Engineer: The target is TsaE, a tRNA threonylcarbamoyladenosine biosynthesis protein from a Flavobacteriaceae bacterium: MKWSFTLAELEQTATLLLTNSPTKVIRIDGDLGAGKTTLIAAAVKLLGVKDAANSPTFSLINTYEGLNGPIYHFDFYRLNHPDEALDIGLEEYLDSSYPCFIEWGERVLPHLPLHYDHFTLTQETSTSRVLEKHTT

The starting design is a 93-residue minibinder: SDEEQLEAFKKLASGENSAANSLINQGVKDVDVAARIFKTLIKIYGDFLEEVKDEILEQVEKFAERAFKDDEDAQDELMDIMEDAIEDWEDSQ

The predicted pose of the binder on its target:
Amino acid sequence: MKWSFTLAELEQTATLLLTNSPTKVIRIDGDLGAGKTTLIAAAVKLLGVKDAANSPTFSLINTYEGLNGPIYHFDFYRLNHPDEALDIGLEEYLDSSYPCFIEWGERVLPHLPLHYDHFTLTQETSTSRVLEKHTT
Amino acid sequence: SDEEQLEAFKKLASGENSAANSLINQGVKDVDVAARIFKTLIKIYGDFLEEVKDEILEQVEKFAERAFKDDEDAQDELMDIMEDAIEDWEDSQ
């Protein structure tokens, strides 16, 4: 499934992301500048987070306070080896009952669960993007 | 195309990949949060609302029964909000 959107349609796109994600683990692929962090920020805002603004590129993980508990946001852009994610306890977060949003998840493929939701975000024009959900 | 959008919506309404199941697994437990999300689905599928409104309400009901188990007032509040939202959309067309 594919959805084309502009910044004005960001909330609608975040709604489609959430309502098409039956697992708690959401991997979003895309190049730098594709808008992954912007889309994740809109999604966690829908889940009740007040101040979701930044990718956790340097810290690997941000924890947001949602209305119904923590929400975890990972960015593995700077990861040198998948096993470095074990040092932050990635498997404990993925096994928790709380949502996990993952940028650059291809860098931790050996540690992802068997079943998760997988999307790709790509630039279509200077002002539009395409969100694609992959079948698992 | 219209057929592709309706087919995508039917996937949201069916089985373990349903919108209701997705929101339960995201930990949505607040009436206002749920209402905002389902109202946005009405906006996304507004051109097909006559074809999909019963399935949207069914998803709202499935969600409400699970998210607000033992809280019939919250279930009723969400259902009332969503029935009104569908009427408001229909009146605006």
């Amino acid at each position: 499934m594919k959805w084309s959107f502009t910044l004005a349609e960001l909330e609608q796109t975040a709604t489609l992301l959430l309502t098409n994600s039956p697992t708690k683990v959401i991997r979003i692929d895309g190049d730098l500048g594709a808008g992954k962090t912007t889309l994740i920020a809109a999604a966690v805002k829908l889940l009740g987070v007040k101040d979701a603004a930044n990718s956790p590129t340097f810290s690997l993980i941000n924890t947001y306070e949602g209305l119904n508990g923590p929400i975890y946001h990972f960015d593995f852009y700077r990861l040198n080896h998948p096993d470095e994610a074990l040092d932050i306890g990635l498997e404990e977060y993925l096994d928790s009952s709380y949502p996990c949003f993952i940028e650059w998840g291809e860098r931790v493929l050996p540690h992802l669960p068997l079943h998760y939701d997988h999307f790709t975000l790509t630039q279509e024009t200077s002002t539009s993007r395409v969100l694609e959900k992959h079948t698992t | 195309s219209d057929e592709e959008q309706l087919e995508a919506f039917k996937k949201l309404a069916s089985g373990e990949n349903s919108a209701a199941n997705s929101l339960i697994n995201q930990g949505v437990k607040d009436v206002d949060v749920a209402a905002r999300i389902f109202k946005t689905l009405i906006k996304i599928y507004g051109d097909f609302l006559e074809e999909v409104k019963d399935e949207i309400l069914e998803q709202v009901e499935k969600f409400a029964e699970r998210a607000f188990k033992d809280d019939e007032d919250a279930q009723d509040e969400l259902m009332d909000i969503m029935e009104d939202a569908i009427e408001d959309w229909e009146d605006s067309q």

How does it sit?

Analyst: All structures and outcomes here are computed predictions, so real binding may differ. Binder helix 2 lies across the end of a target helix and the following loop, where its Ser22, Asn25 and Gln26 hydrogen-bond to the target backbone. On binder helix 3, Thr40, Leu41 and Ile44 rest against that target helix, and Arg36 forms a salt bridge with target Glu11. The loop between these binder helices meets target Leu67 and Asn68.

Engineer: What does p.Ser22Asn + p.Gln26Phe + p.Ile44Thr do to the binder?

Analyst: It ranks far lower than the start. Binder Phe26 reaches target Ile26, Leu47 and Pro99, but its ring cannot make glutamine's hydrogen bonds. Binder Asn22 loses serine's bond to target Ser21, and the smaller Thr44 leaves target Thr15. The new packing may not repay these losses.

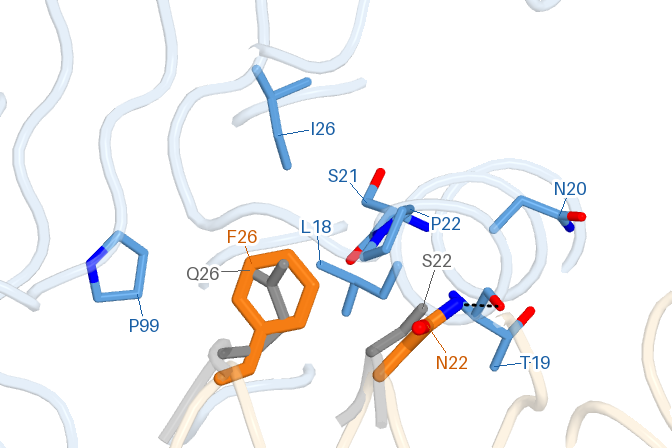
Binder p.Gln26Phe + p.Ser22Asn near target Leu18, Thr19 and Pro99, with old side chains gray, new ones orange and target residues blue. Dashes in these pictures mark polar contacts in a single prediction; the discussion ignores those that don't recur across predictions.

Engineer: And p.Gln26His + p.Tyr45Trp?

Analyst: This is predicted to impair binding greatly. Originally, binder Gln26 bonds to the backbone of target Ser21 and Thr23, while binder Tyr45 only grazes target Leu16. The mutant cannot be placed reliably, so what the new rings do is unknown.

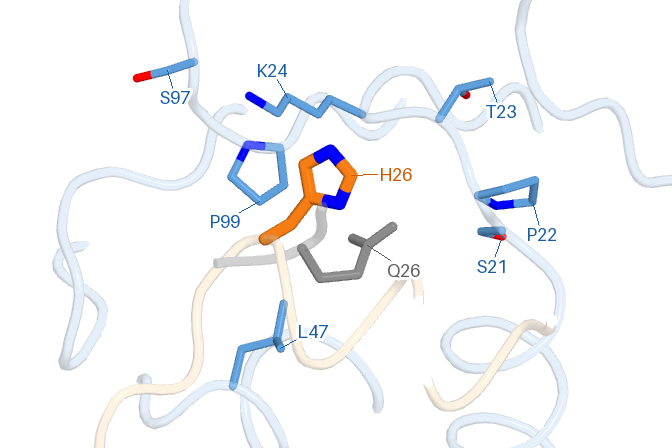
Binder p.Gln26His, overlaid on the starting pose near target Ser21 and Thr23.

Engineer: How about p.Gly27Tyr + p.Lys29His + p.Arg36Lys?

Analyst: It ranks far lower, with no dependable pose. In the start, binder Gly27 and Lys29 meet target Asn68. Tyrosine might strain that loop, and lysine, though still positive, might pair less well with target Glu11 than arginine does.

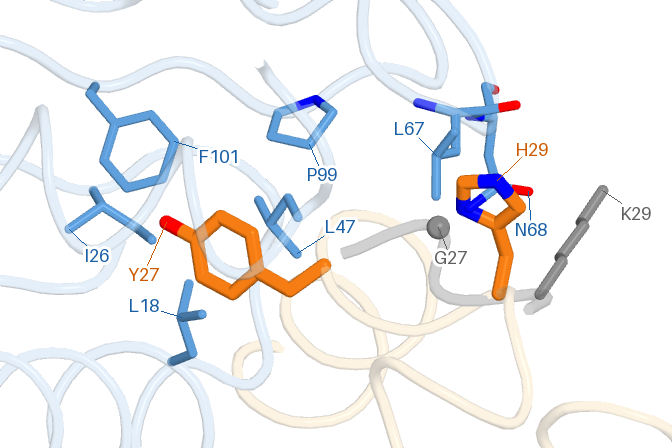
Binder p.Gly27Tyr + p.Lys29His, overlaid on the starting pose near target Leu67 and Asn68.

Engineer: What happens with p.Leu12Thr + p.Gln26Thr + p.Gly27Ser?

Analyst: Predicted binding is severely impaired, and the placement is uncertain. Binder Leu12 originally leans on target Thr19 and Asn20, and binder Gln26 reaches the target backbone. Threonine may be too short for either job, although the glycine change could also matter.

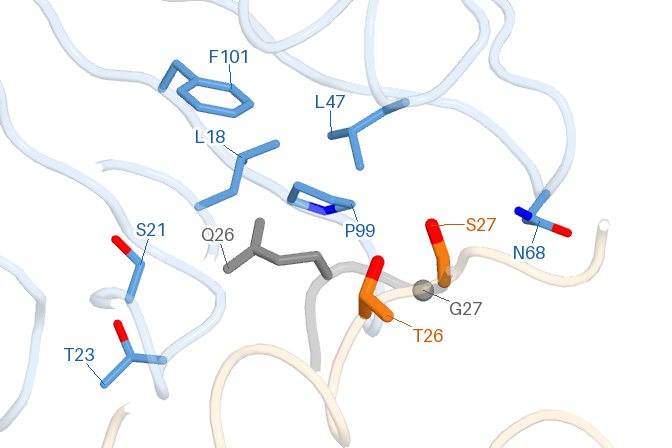
Binder p.Gln26Thr + p.Gly27Ser, overlaid on the starting pose near target Leu18 and Asn68.

Engineer: Where does p.Lys11Val + p.Asp30Tyr + p.Arg36His rank?

Analyst: Far lower. The original residues touch target Met1, Leu67 and Glu11 respectively, but none of their replacements keeps a stable contact. The binder shifts, also pulling its Gln26 off target Leu18 and its Gly27 off target Asn68.

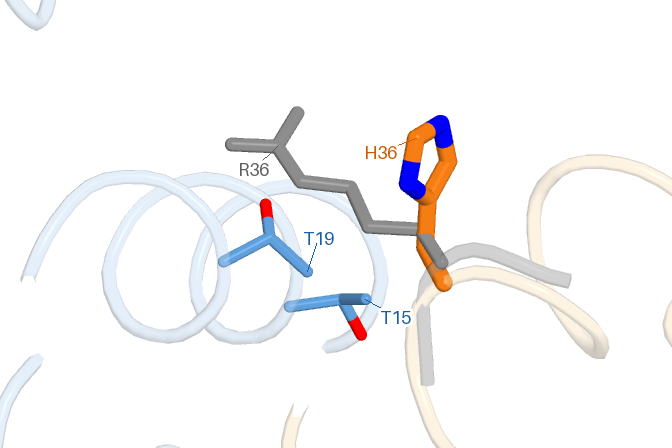
Binder p.Arg36His near target Thr15 and Thr19, with the old binder overlaid on the new pose.

Engineer: What about p.Ser22Phe + p.Arg36Lys?

Analyst: The mutant ranks much lower. It replaces a small serine bonded to the backbone of target Thr19 and Ser21, plus the salt-bridging arginine. A ring may not fit in the serine's place, but there is no trustworthy pose to confirm that.

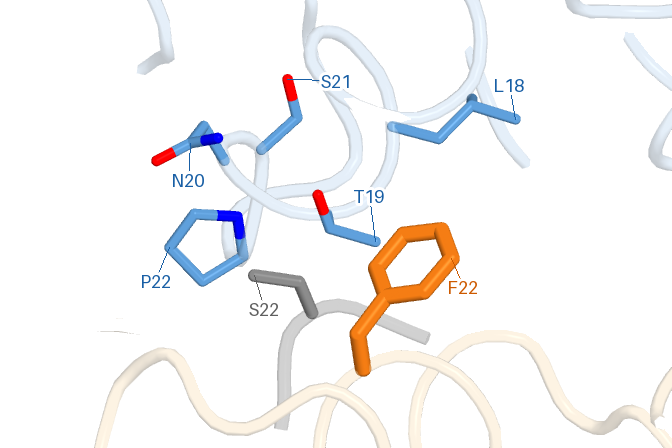
Binder p.Ser22Phe beside target Thr19, Ser21 and Pro22.

Engineer: And p.Ala8Glu + p.Gln26Leu?

Analyst: This ranks far higher and becomes the working design. In binder helix 1, Ala8 hardly reaches target Met1, whereas Glu8 packs against target Trp3 and hydrogen-bonds to it. Binder Leu26 gives up glutamine's backbone bonds, keeps its contact with target Leu18, and adds target Lys24 and Pro99. That largely nonpolar patch plausibly suits leucine, but neither change can take the credit alone.

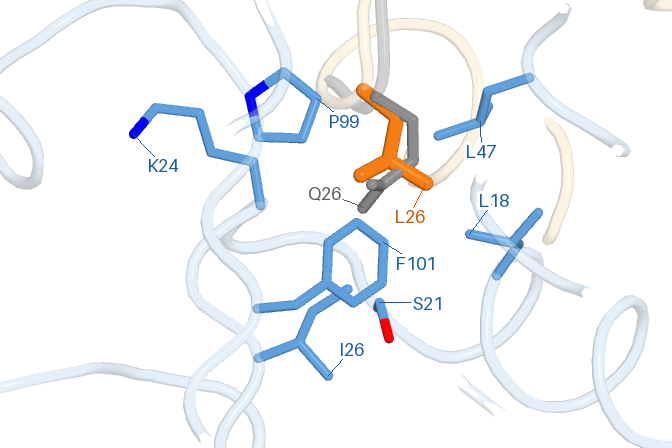
Binder p.Gln26Leu among target Leu18, Lys24 and Pro99.

Engineer: From there, what does p.Ser22Thr + p.Leu26Phe + p.Tyr45Phe do?

Analyst: It is predicted to impair binding sharply. Binder Phe26 touches more of the target than leucine does, but Thr22 makes neither of serine's backbone bonds despite having a hydroxyl. Binder Ala19 and Leu23 come off target Thr19, and binder Phe45 has no lasting contact. Added bulk may be unseating helix 2.

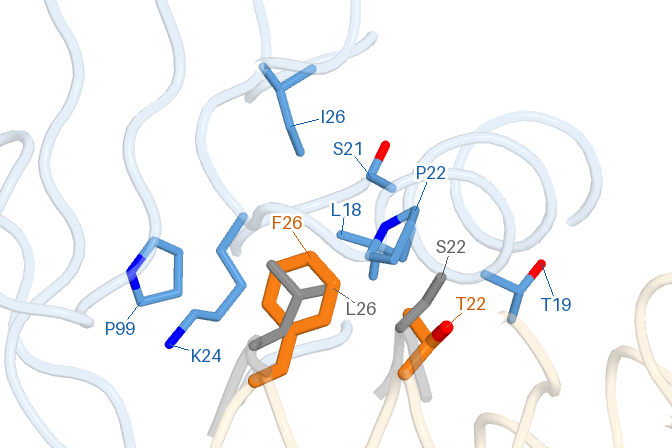
Binder p.Leu26Phe + p.Ser22Thr near target Leu18, Thr19 and Ile26.

Engineer: How does p.Asn17Thr + p.Leu26Phe + p.Arg36Tyr fare?

Analyst: It ranks lower. Binder position 17 stays marginal, and Phe26 again extends to target Ile26 and Leu47. Binder Tyr36 hydrogen-bonds to target Glu11 but lacks arginine's charge. Losing the salt bridge may contribute, as may reduced packing by binder Ser22 and Asn25.

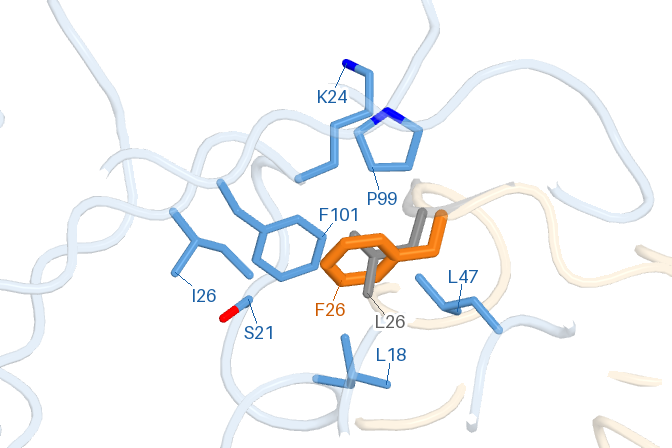
Binder p.Leu26Phe among target Leu18, Ile26, Leu47 and Pro99.

Engineer: What about p.Ser22Ala + p.Gly27Thr + p.Ile37Leu?

Analyst: It ranks about the same, so the working design stays. Binder Ala22 loses serine's hydrogen bonds but sits against target Thr19 and Pro22. Binder Thr27 keeps the backbone bond to target Asn68, and binder Leu37 meets target Thr15 and Leu46 more fully than isoleucine does. Either serine's bonds are dispensable or the added packing offsets their loss.

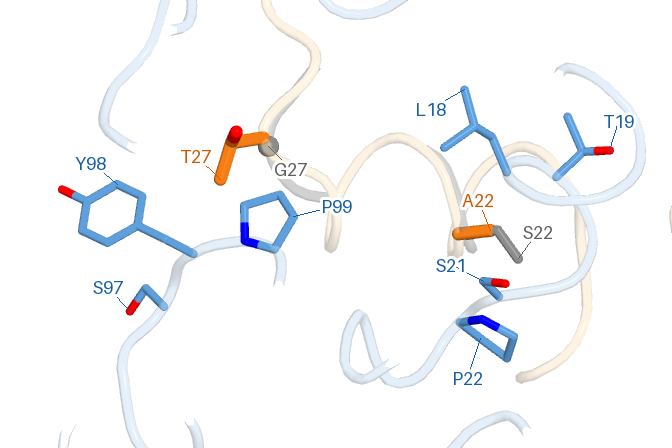
Binder p.Ser22Ala + p.Gly27Thr near target Thr19, Pro22 and Pro99.

Engineer: And p.Leu12Tyr + p.Ala19Met + p.Arg36Phe?

Analyst: These changes are predicted to impair binding. Binder position 12 moves from target Thr19 to Met1, while binder Met19 keeps alanine's contact with target Thr19. Binder Phe36 touches target Glu11 and Leu46 without a salt bridge, and binder Glu8 loses its bond to target Trp3. The lost polar pairings may explain the drop.

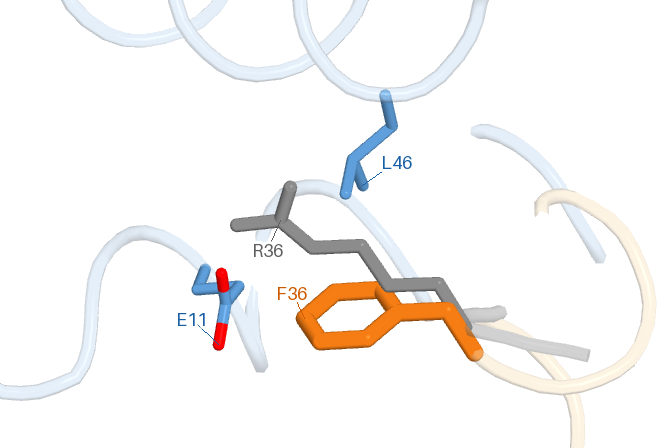
Binder p.Arg36Phe beside target Glu11 and Leu46.

Engineer: What comes of p.Leu12Pro + p.Glu16Ile + p.Lys29His?

Analyst: It ranks higher, and all three loop changes join the working design. The contacts do not readily explain why. Binder Pro12 loses leucine's hold on target Thr19, binder Ile16 has no stable partner, and binder His29 only brushes target Asn68, where lysine packed. Binder Ser18 gains a bond to the target Thr19 backbone, perhaps through a reshaped loop, but other contacts go, including the bond from binder Glu8 to target Trp3.

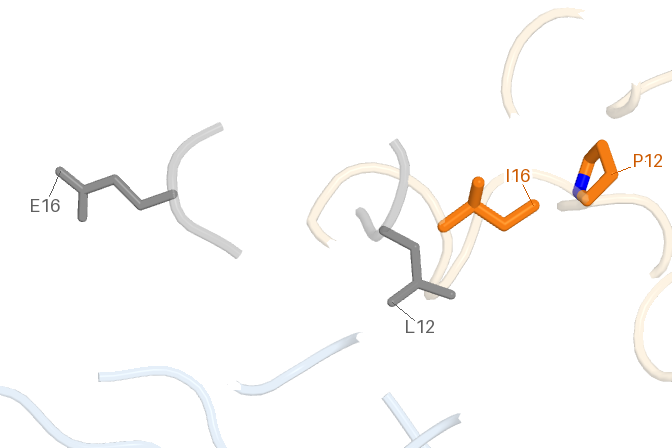
Binder p.Leu12Pro + p.Glu16Ile, with the old binder overlaid on the new pose and no target residue near enough to draw.

Engineer: On that design, how about p.Glu8Ala + p.Ser22Asn + p.Leu26Phe?

Analyst: That mutant ranks far lower. Binder position 8 now has no steady contact as either residue, which points toward helix 2. There, Asn22 loses the bond to target Ser21, Phe26 spreads onto target Ser21 and Ile26, and binder Asn25 trades its bond to target Pro22 for one to target Lys24.

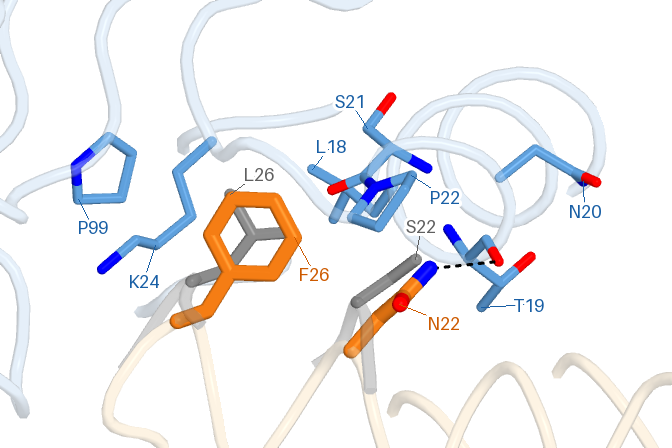
Binder p.Leu26Phe + p.Ser22Asn near target Ser21, Pro22 and Lys24.

Engineer: And p.Ser22Tyr + p.His29Thr + p.Ile44Phe?

Analyst: Binding is predicted to be greatly impaired. Rings replace both binder Ser22, close against the target backbone, and binder Ile44, which lies on target Gln12, Thr15 and Leu16. Crowding is plausible, but the mutant's position is too uncertain to tell.

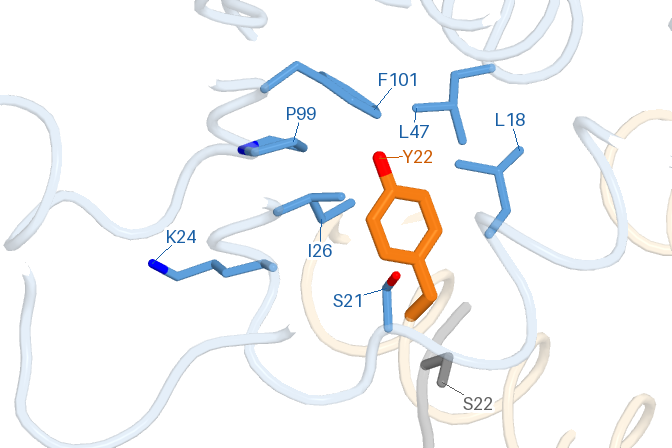
Binder p.Ser22Tyr, overlaid on the earlier pose near target Leu18 and Ser21.

Engineer: What does p.Ile37Leu + p.Thr40Asn + p.Ile44Thr give?

Analyst: The ranking is essentially unchanged, and these helix 3 changes are not kept. Binder Leu37 settles against target Thr15 and Leu46, and binder Asn40 adds hydrogen bonds to target Glu11 and Thr15. Binder Thr44 retains only target Leu16 from isoleucine's partners. Gains and losses may cancel.

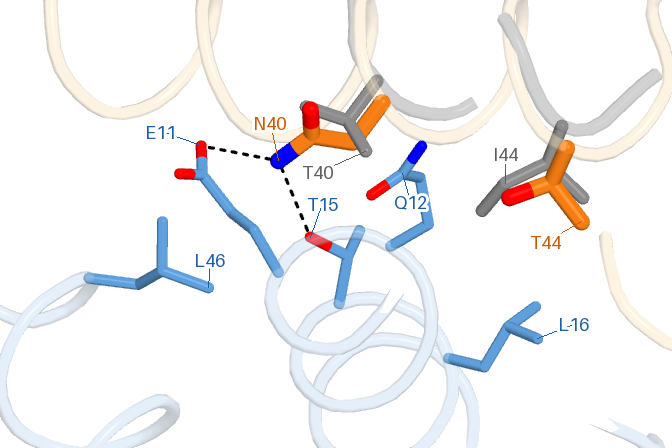
Binder p.Thr40Asn + p.Ile44Thr along target Glu11, Gln12, Thr15 and Leu16.

Engineer: How about p.Ser22Gly + p.Asn25Gly?

Analyst: It ranks much lower. The side-chain bonds to the backbone of target Thr19, Ser21 and Pro22 disappear, and the glycines scarcely reach the surface. Glycine also tends to destabilize helices, so binder helix 2 may lose rigidity as well as grip.

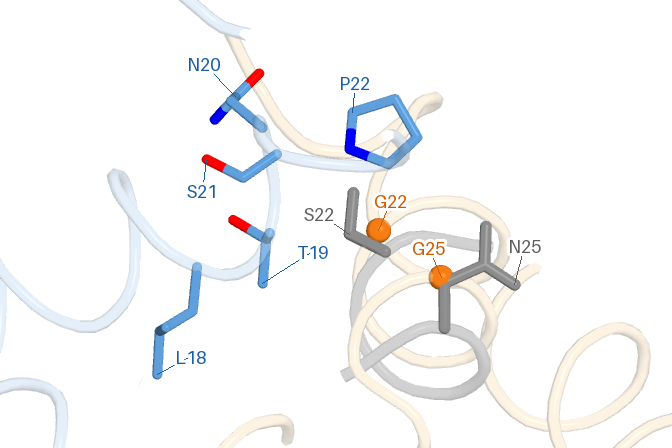
Binder p.Ser22Gly + p.Asn25Gly beside target Thr19, Ser21 and Pro22.

Engineer: And p.Ser22Tyr + p.Val28Arg?

Analyst: The pair is predicted to impair binding severely, and no reliable arrangement emerges. Tyrosine may again be too large for the serine's site. Binder Val28 lightly touches nonpolar target Leu47, so a long, charged arginine could be unwelcome too.

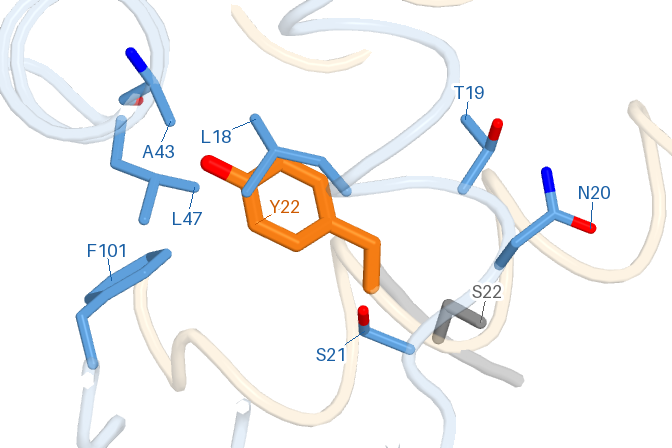
Binder p.Ser22Tyr, overlaid on the earlier pose near target Leu18, Thr19 and Leu47.

Engineer: Where does p.Ser22Asn + p.Leu26Phe + p.Ile44Thr land?

Analyst: It ranks far lower. Binder Asn22 keeps only the bond to target Thr19, binder Phe26 broadens its packing, and binder Thr44 leaves target Gln12 and Thr15. Since Thr44 is tolerated in another combination, the helix 2 pair is the likelier cause.

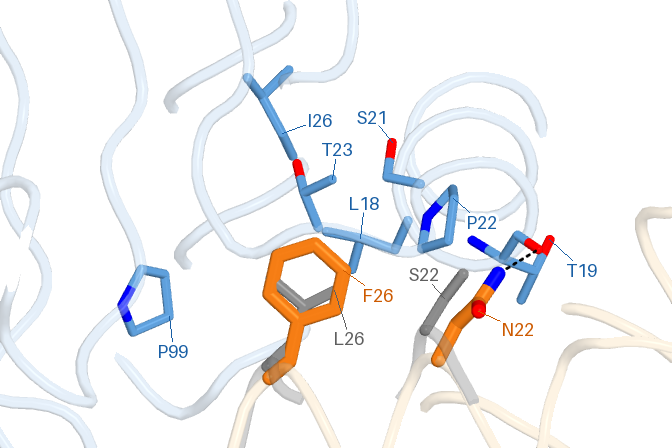
Binder p.Leu26Phe + p.Ser22Asn near target Thr19, Ser21 and Ile26.

Engineer: Which design is best overall?

Analyst: The one carrying p.Ala8Glu + p.Leu12Pro + p.Glu16Ile + p.Gln26Leu + p.Lys29His. It ranks far higher than the start and has a confidently predicted interface: SDEEQLEEFKKPASGINSAANSLINLGVHDVDVAARIFKTLIKIYGDFLEEVKDEILEQVEKFAERAFKDDEDAQDELMDIMEDAIEDWEDSQ

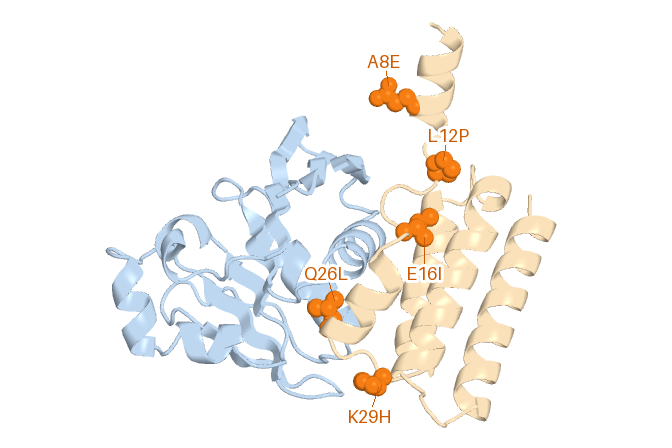
The final complex, with the target pale blue, the binder pale orange and side chains that differ from the start as orange spheres.

Engineer: So what does this target want from a binder?

Analyst: The predictions favor a helix fitted closely to the target backbone from Thr19 to Pro22, with binder Ser18, Ser22 and Asn25 supplying hydrogen bonds. Binder position 22 seems to need a small side chain: alanine is tolerated in one combination, whereas every mutant with glycine or anything larger than serine ranks far lower.

At binder position 26, they favor leucine against target Leu18, Lys24 and Pro99. Phenylalanine touches more, yet every mutant carrying it ranks lower, so more contact need not mean a better fit.

On binder helix 3, they favor Arg36 opposite target Glu11, with Thr40, Leu41 and Ile44 along the target helix, where some modestly sized alternatives are tolerated. Because the changes come in groups, these preferences are inferences, but they argue against crowding helix 2, stripping its hydrogen-bonding residues to glycine, or replacing that arginine.